# Minibinder variants against a histidine triad protein

The target was the histidine triad (HIT) protein from Mycoplasmatota.

Target sequence: MTIFEQIINREIPAYIIYEDDLVISFLDISQVTKGHTLVVTKKVYKDIFEIPEETLKHLIAVTKHISEAINKALKPEGINLLNNNGETAGQEVMHYHMHIIPRYQKNDVIFKFTNNIDSTKKEEYEKRANVIRAAL

Starting binder sequence: GEEEFSLEYITLLGWYRFFKSKNGFEELVKMYPDEEEALKRVEKVFDDAEEEFKKYKEEIKEVKKEALKALKEYFKELKKEKQ

Predicted starting complex, target first:
Amino acid sequence: MTIFEQIINREIPAYIIYEDDLVISFLDISQVTKGHTLVVTKKVYKDIFEIPEETLKHLIAVTKHISEAINKALKPEGINLLNNNGETAGQEVMHYHMHIIPRYQKNDVIFKFTNNIDSTKKEEYEKRANVIRAAL
Amino acid sequence: GEEEFSLEYITLLGWYRFFKSKNGFEELVKMYPDEEEALKRVEKVFDDAEEEFKKYKEEIKEVKKEALKALKEYFKELKKEKQ
């Protein structure tokens, strides 16, 4: 049983913000930033590949609604939406969820990215786009 | 040292520290006012975590031990205040 399932079943405490038949939202207890919030499916779907399209559409709409409430209440300078799919991408809880991370200054969260533009030739862009398109 | 942790690892760490904290114990006791039931609930949380997060199993066992000990001490302090 995932920790999110235990919250859904009211077996452990949480600071719940929103709930309907498909999703539940509550504060991430770590509060990486003030107002850090999770939007979680009530049924266990591991990742973006397992979640049904209808549930995903609804979860995104709820995420928007809660982000608007956070904007009004906490007045952040910006918001990150982050959904991790797969262990390599940083997923630890194998239960689909969206992070809403309000931002108040540039360095309250630090992302590290590599820019490969100088080492990526035109034909590599064309090949990558083509193989992805072919797999649709 | 502290390696660069994924956001979701920080989320999990937050929940485990919650079950060792005064705020966490206050919320837990509202749901489970009986000491035996509260201890069983915390034990189940960490047992489920050991199964779900096998790569962190030994760390989770250590945190579990600490959380159960801290919760027992919390209940002892509650009983002293009633006397």
């Amino acid at each position: 049983m995932t920790i999110f399932e235990q919250i859904i079943n009211r077996e452990i405490p949480a600071y719940i913000i929103y709930e309907d038949d498909l999703v539940i939202s509550f504060l991430d207890i770590s509060q990486v930033t003030k107002g850090h919030t999770l939007v979680v499916t009530k049924k266990v779907y591991k990742d973006i590949f397992e979640i049904p399209e209808e549930t995903l559409k609804h979860l995104i709409a709820v995420t928007k609604h809660i982000s608007e409430a956070i904007n009004k209440a906490l007045k952040p300078e910006g918001i990150n939406l982050l959904n991790n799919n797969g262990e390599t991408a940083g997923q630890e809880v194998m239960h689909y969820h969206m992070h809403i991370i309000p931002r108040y200054q540039k360095n309250d969260v630090i992302f590290k990215f590599t820019n490969n533009i100088d080492s990526t030739k035109k034909e590599e862009y064309e090949k990558r786009a083509n193989v992805i398109r072919a797999a649709l | 040292g502290e390696e660069e942790f994924s956001l979701e690892y920080i989320t999990l760490l937050g929940w485990y520290r919650f079950f060792k904290s005064k705020n966490g114990f206050e919320e837990l006791v509202k749901m489970y006012p009986d000491e035996e039931e509260a201890l069983k609930r915390v034990e189940k949380v960490f047992d489920d975590a050991e199964e779900e997060f096998k790569k962190y199993k030994e760390e989770i066992k250590e945190v579990k031990k600490e959380a159960l000990k801290a919760l027992k001490e919390y209940f002892k302090e509650l009983k002293k205040e009633k006397q």

None of these binders was made or tested; their structures and binding effects alike were computed.

## 1. Leucine 28 to glycine and tyrosine 32 to phenylalanine

The starting binder was the first template, meaning the best design so far. Its Leu28 grazed target Pro13, while its Tyr32 lay against target Glu11 and hydrogen-bonded to that residue's backbone. Once both swaps were in the sequence, predicted affinity was far lower, and the template was retained. No reliable bound structure emerged. Glycine may have destabilized the binder's second helix, and phenylalanine lacks tyrosine's hydroxyl, but the two effects could not be separated.

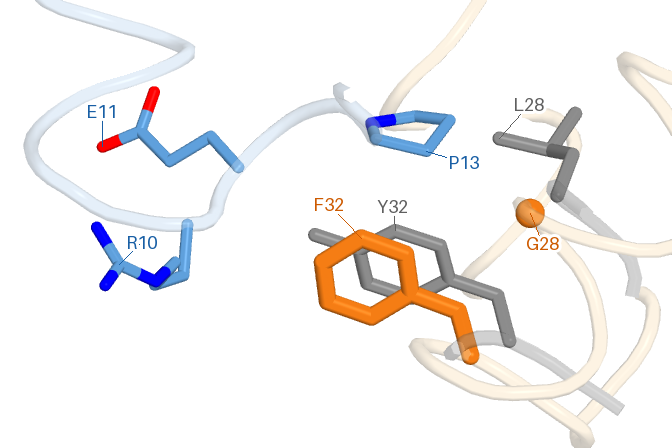
Leucine 28 to glycine and tyrosine 32 to phenylalanine, with old side chains in gray, new ones in orange, and target Arg10, Glu11 and Pro13 in blue. Dashes in these pictures mark polar contacts in a single prediction; a bond that most other predictions lack is treated as absent in the text.

## 2. Leucine 12 to alanine

Leu12, in the binder's first helix, rested on target Glu92 and Val93. The computed verdict on this mutant was detrimental, and it was dropped. Ala12 kept no stable contact with the target, and binder Lys55 lost its salt bridge to target Glu92. A methyl group probably offered too little bulk to support the surrounding packing.

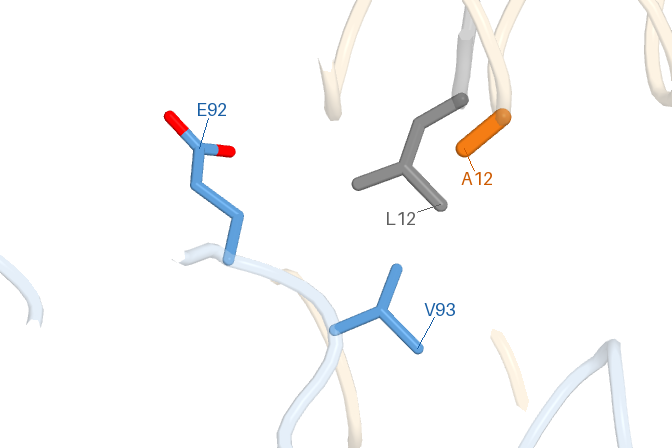
Leucine 12 to alanine, with target Glu92 and Val93.

## 3. Leucine 12 to aspartate

The same binder leucine, beside target Glu92 and Val93, was exchanged for an acid. Predicted affinity went sharply down, so leucine stayed. The complex could not be modelled with confidence. A carboxylate here would plausibly be repelled by Glu92 and poorly solvated against Val93.

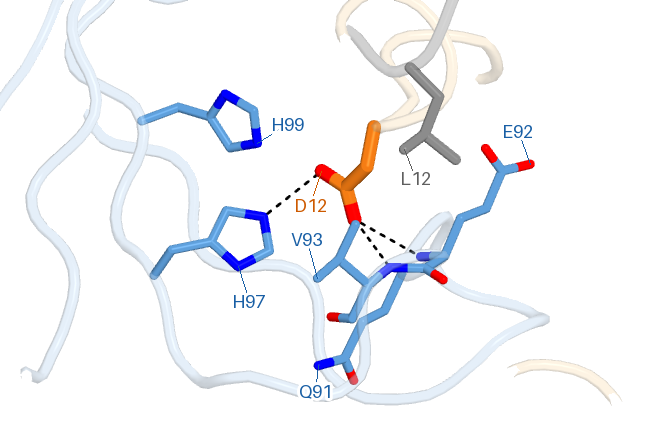
Leucine 12 to aspartate, with target Gln91, Glu92, Val93, His97 and His99.

## 4. Glycine 14 to serine

Gly14, in the binder's first helix, only brushed target Ile29 and Ser30. With serine in place, predicted affinity was about unchanged, and the template kept glycine. Ser14 settled against both target residues, but binder Leu12 lost its contacts and binder Phe18 left target Pro13. The gains and losses may have cancelled.

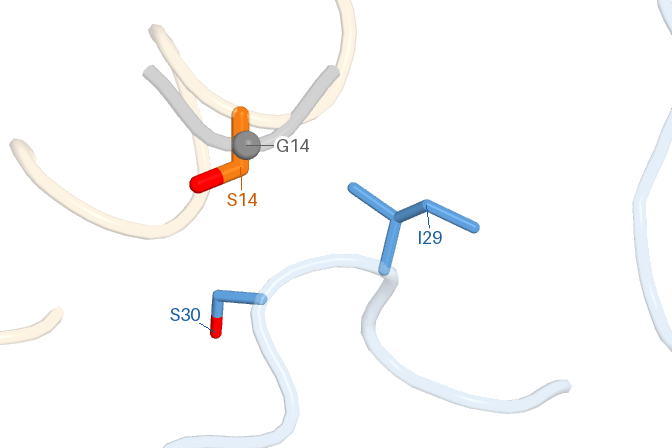
Glycine 14 to serine, with target Ile29 and Ser30.

## 5. Glutamate 8 to aspartate

From the first helix, binder Glu8 hydrogen-bonded to target Asn84, His97 and the backbone of Glu92, and lay along the target loop from Gly90 to Glu92. The swap was predicted to be beneficial, and the mutant became the template. Asp8 kept the His97 and backbone bonds and traded Asn84 for target His99. Being one methylene shorter, it probably placed the same charge more suitably between the two histidines.

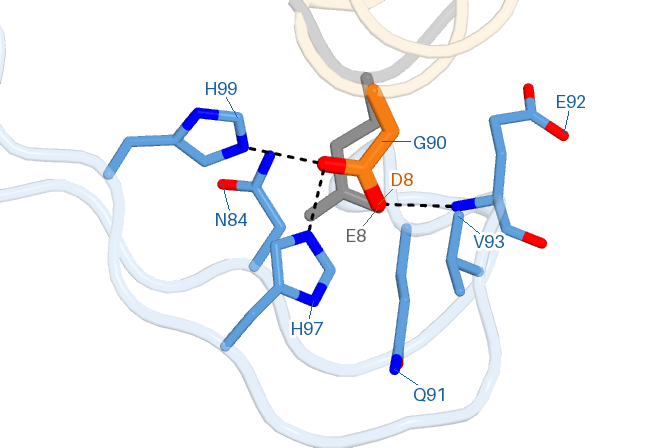
Glutamate 8 to aspartate, with target Asn84, Glu92, His97 and His99.

## 6. Tryptophan 15 to isoleucine

Binder Trp15, also in the first helix, spread across target Ile3, Ile7, Pro13, Ala14, Phe26 and Ile29. Modelled affinity went up, and the swap was carried forward. Ile15 touched only target Ile3, but binder Tyr16 now leaned on that residue too, and binder Glu52 hydrogen-bonded to its backbone. The indole may have been too bulky for this hydrophobic patch, with the smaller side chain letting its neighbours approach.

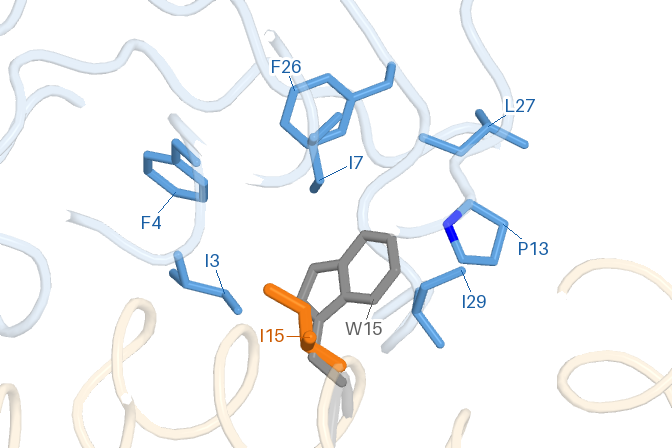
Tryptophan 15 to isoleucine, with target Ile3, Phe4, Ile7, Pro13, Phe26 and Ile29.

## 7. Glutamate 3 to isoleucine and phenylalanine 53 to asparagine

Both positions lay in binder loops, where Glu3 had no lasting target contact and Phe53 rested on target Val93. Once these swaps were made, expected affinity was lower, and neither was kept. Binder Ile3 found no partner, and binder Asn53 merely skimmed target Glu92. Losing the hydrophobic cover on Val93 was a plausible cause, although that swap was not isolated.

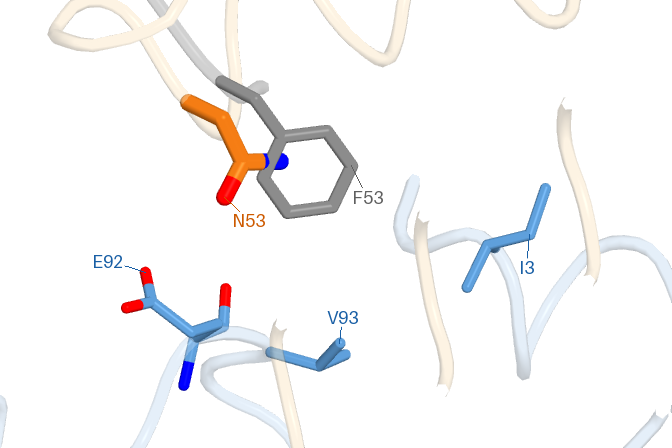
Phenylalanine 53 to asparagine, with target Ile3, Glu92 and Val93.

## 8. Aspartate 8 to histidine and glutamate 27 to leucine

Binder Asp8 bonded to target His97, His99 and the Glu92 backbone, while Glu27, in the binder's second helix, lay on target Pro13 and Tyr15. The computed verdict was strongly detrimental, and the template stood. No dependable binding arrangement was found. A bulkier, largely neutral histidine probably could not reproduce the carboxylate's hydrogen bonds, though the leucine may also have contributed.

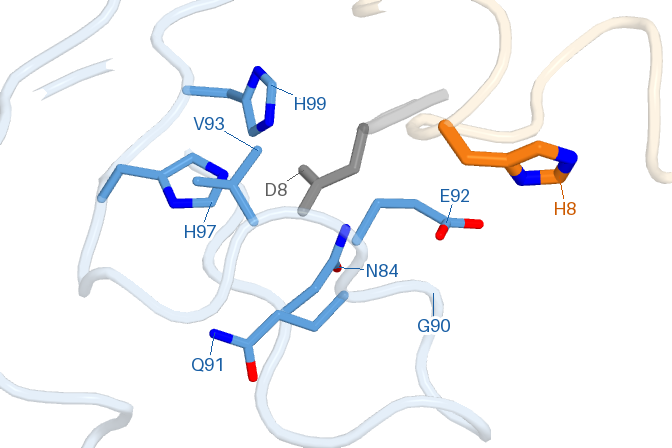
Aspartate 8 to histidine, laid onto the template's pose, with target Asn84, Glu92, His97 and His99.

## 9. Leucine 13 to methionine

Binder Leu13 sat in the first helix without consistently touching the target. Predicted affinity stayed essentially flat, and the template did not change. Met13 likewise made no firm contact, which probably explained why one hydrophobic side chain could stand in for another. Binder Leu12 and Phe18 slipped off target Val93 and Pro13, respectively, at no evident cost.

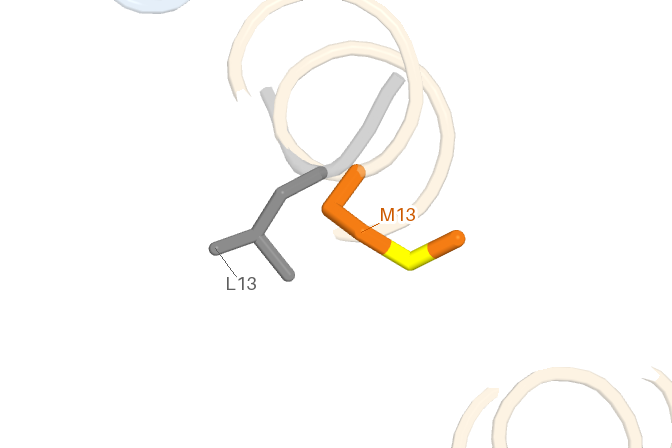
Leucine 13 to methionine, with no target residue close enough to be drawn.

## 10. Aspartate 8 to glutamate and tyrosine 32 to methionine

Binder Asp8 engaged target His97 and His99, and the binder's loop residue Tyr32 bonded to the backbone of target Glu11. With both swaps present, predicted affinity was much lower, and the mutant was discarded. Binder Glu8 returned to target Asn84 at the expense of His99. Binder Met32 hardly reached Glu11, which also lost its salt bridge to binder Arg41. Mutant 5 had already favored aspartate over glutamate, and the larger effect here suggested that losing the tyrosine added to the cost.

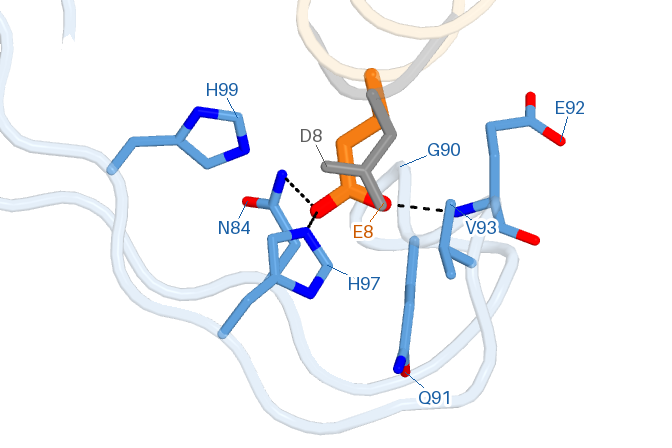
Aspartate 8 to glutamate, with target Asn84, Glu92, His97 and His99.

## 11. Threonine 11 to lysine

Thr11, in the binder's first helix, sat against target Asp28 and hydrogen-bonded to it. Modelled affinity went steeply down, so threonine remained. The mutant yielded no trustworthy complex. Although lysine can pair with aspartate, its long side chain probably did not fit a space suited to a small hydroxyl-bearing residue.

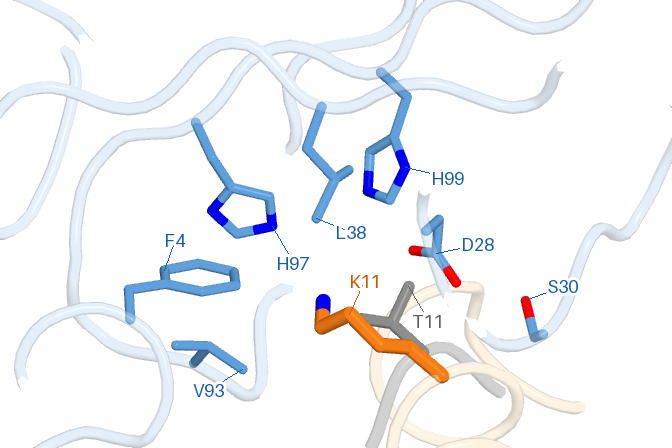
Threonine 11 to lysine, with target Phe4, Asp28, Leu38, His97 and His99.

## 12. Phenylalanine 19 to leucine and phenylalanine 53 to asparagine

Binder Phe19, in the first helix, covered target Ile12 and Pro13, while binder Phe53 met target Val93. The pair was predicted to be detrimental and was set aside. Leu19 held only Ile12, and Asn53 gave up Val93 for a glancing contact with target Glu92. Binder Glu52 also lost its bond to the backbone of target Ile3. Both mutants carrying Asn53 had now fared worse, which cast suspicion on that swap without proving it responsible.

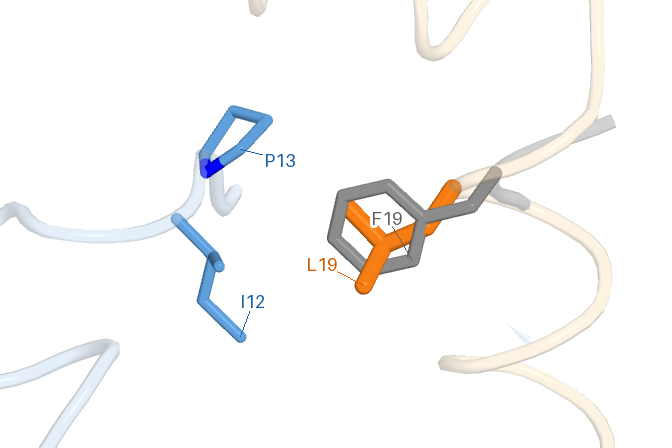
Phenylalanine 19 to leucine, with target Ile12 and Pro13.

## 13. Phenylalanine 5 to lysine and leucine 13 to methionine

Neither Phe5, in the binder's opening loop, nor Leu13, in its first helix, had a persistent target contact. Predicted affinity rose, and both swaps entered the template. The new residues also stayed off the target, while binder Asp8 gained a hydrogen bond to target Asn84 and binder Leu12 left target Val93. Because Met13 alone had made little difference, the gain pointed to Lys5, by itself or together with the methionine. The contacts did not clearly explain why.

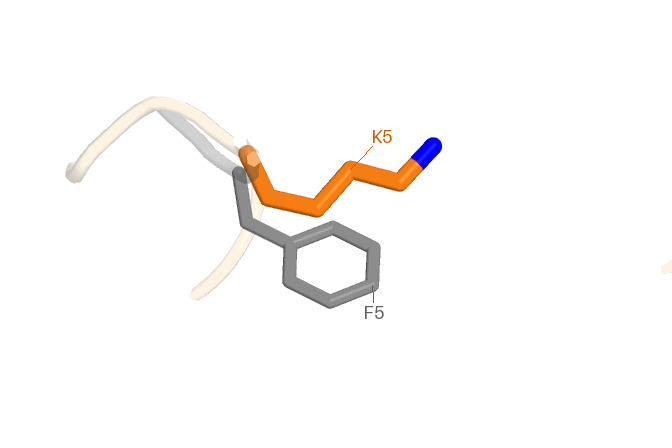
Phenylalanine 5 to lysine, with no target residue near enough to be shown.

## 14. Aspartate 8 to lysine and phenylalanine 53 to leucine

Binder Asp8 now bonded to target Asn84, His97, His99 and the Glu92 backbone, and binder Phe53 still lay on target Val93. Once the two swaps were in, computed affinity was far lower, and the template was left as it was. No convincing bound structure resulted. Replacing a short acid with a long base probably dismantled the hydrogen-bond network, but the leucine's share was unknown.

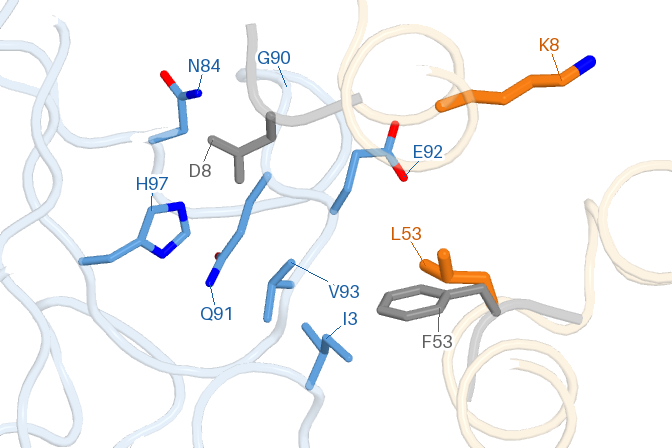
Aspartate 8 to lysine and phenylalanine 53 to leucine, laid onto the template's pose, with target Ile3, Asn84, Glu92, Val93 and His97.

## 15. Glutamate 52 to valine

Glu52, in the binder's third helix, touched target Thr2 and hydrogen-bonded to the backbone of target Ile3. The modelled verdict was detrimental, and glutamate was retained. Val52 had no regular target contact, and its binder neighbour Phe53 came away from target Val93. Short and nonpolar, valine could not replace a bond that likely tethered this part of the binder to the target's N-terminus.

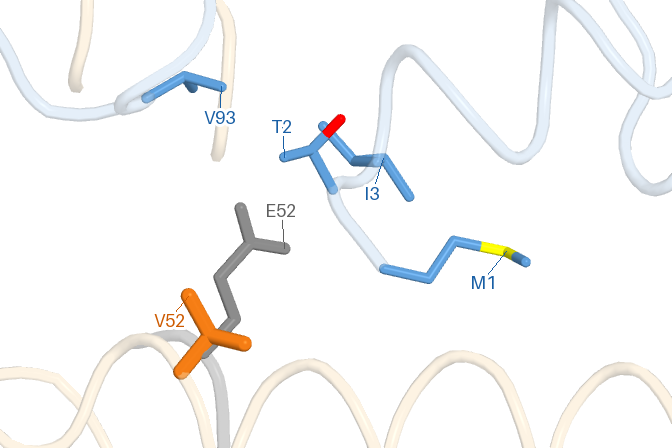
Glutamate 52 to valine, with target Met1, Thr2, Ile3 and Val93.

## 16. Isoleucine 10 to tyrosine and isoleucine 15 to asparagine

In the binder's first helix, Ile10 lightly touched target Ser30 and Val32, and Ile15 rested on target Ile3. Expected affinity went down, and both isoleucines stayed. Tyr10 only grazed Ser30, and Asn15 still met Ile3, but binder Glu52 lost its backbone bond and binder Phe53 its contact with target Val93. A polar amide probably suited the hydrophobic patch poorly, although an effect of the tyrosine could not be excluded.

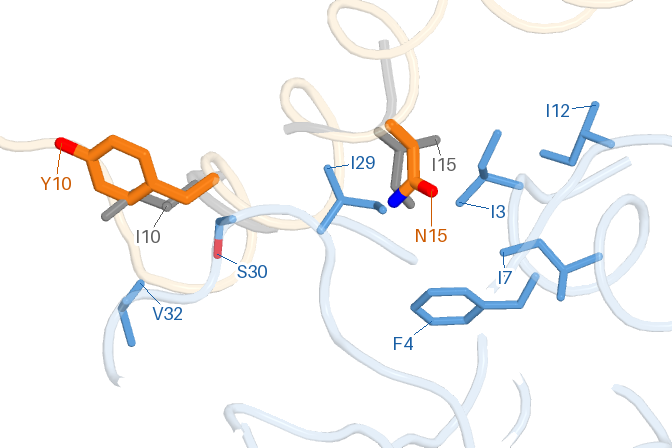
Isoleucine 10 to tyrosine and isoleucine 15 to asparagine, with target Ile3, Phe4, Ile7, Ser30 and Val32.

## 17. Tyrosine 56 to lysine

Tyr56, in a binder loop, both lay against target Glu92 and hydrogen-bonded to it. With lysine in the sequence, predicted affinity was lower, and the swap was not adopted. Lys56 formed a salt bridge with Glu92, but binder Lys55 lost its own. The mutant seemed simply to have moved an ion pair while giving up the tyrosine's packing and hydrogen bond.

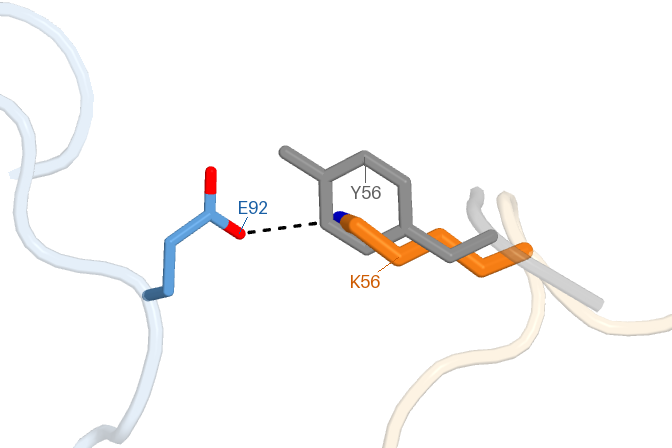
Tyrosine 56 to lysine, with target Glu92.

## 18. Tyrosine 16 to leucine and phenylalanine 19 to leucine

In the binder's first helix, Tyr16 leaned on target Ile3, and Phe19 on target Ile12 and Pro13. The computed verdict was beneficial, and this mutant became the template. Leu16 kept Ile3, while Leu19 kept only Pro13. Binder Ile15 now reached target Phe4 and binder Asp8 bonded to the backbone of target Val93, although binder Leu7 left target Leu82 and Ile101. The smaller side chains may have let the helix seat more closely. Neither swap could be credited alone, and Leu19 had also appeared in the unfavorable mutant 12.

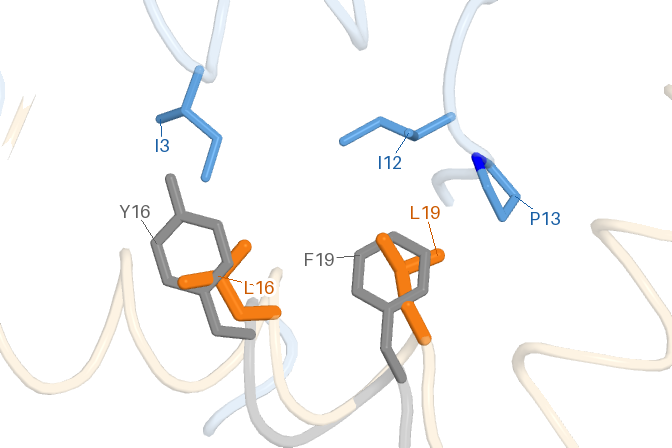
Tyrosine 16 to leucine and phenylalanine 19 to leucine, with target Ile3, Ile12 and Pro13.

## What this target wants from a binder

Mutant 18 was the best design overall, with a confidently modelled interface and far better predicted binding than the start. It carried the new residues Lys5, Asp8, Met13, Ile15, Leu16 and Leu19.

Final binder sequence: GEEEKSLDYITLMGILRFLKSKNGFEELVKMYPDEEEALKRVEKVFDDAEEEFKKYKEEIKEVKKEALKALKEYFKELKKEKQ

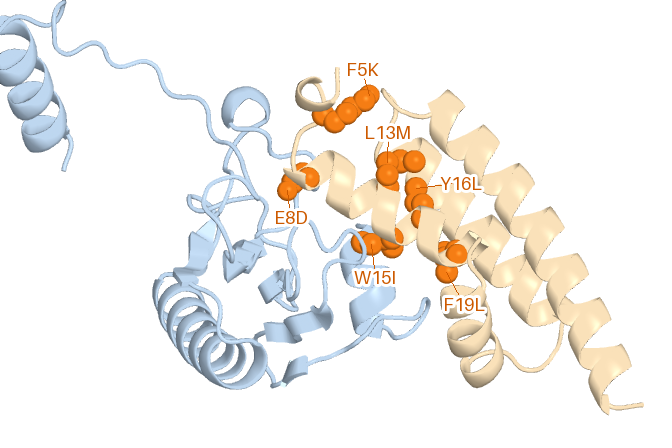
The whole final complex, with the target in pale blue, the binder in pale orange, and side chains that differ from the start as orange spheres.

The predictions favored two short polar side chains on the binder's first helix: an aspartate at position 8 for target His97, His99 and the nearby loop backbone, and a threonine at position 11 for target Asp28. Farther along, they favored medium-sized aliphatic residues for the target's hydrophobic patch at Ile3, Phe4, Ile7 and Pro13, namely isoleucine at binder position 15 and leucines, as a pair, at 16 and 19. Binder Leu12 and apparently Lys5 were also preferred, though neither had a stable target contact in the final model.

Around that helix, the predictions favored keeping binder Glu52 for the backbone of target Ile3, and binder Tyr56 beside Lys55 for target Glu92. Support for binder Tyr32 on target Glu11 and binder Phe53 on target Val93 was less certain, coming only from double swaps.

The binder changes they disfavored were lysine at 11 or 56, alanine and especially aspartate at 12, valine at 52, tryptophan at 15 and the longer acid at 8. Double swaps also argued against histidine or lysine at 8, asparagine at 15 or 53, and glycine at 28.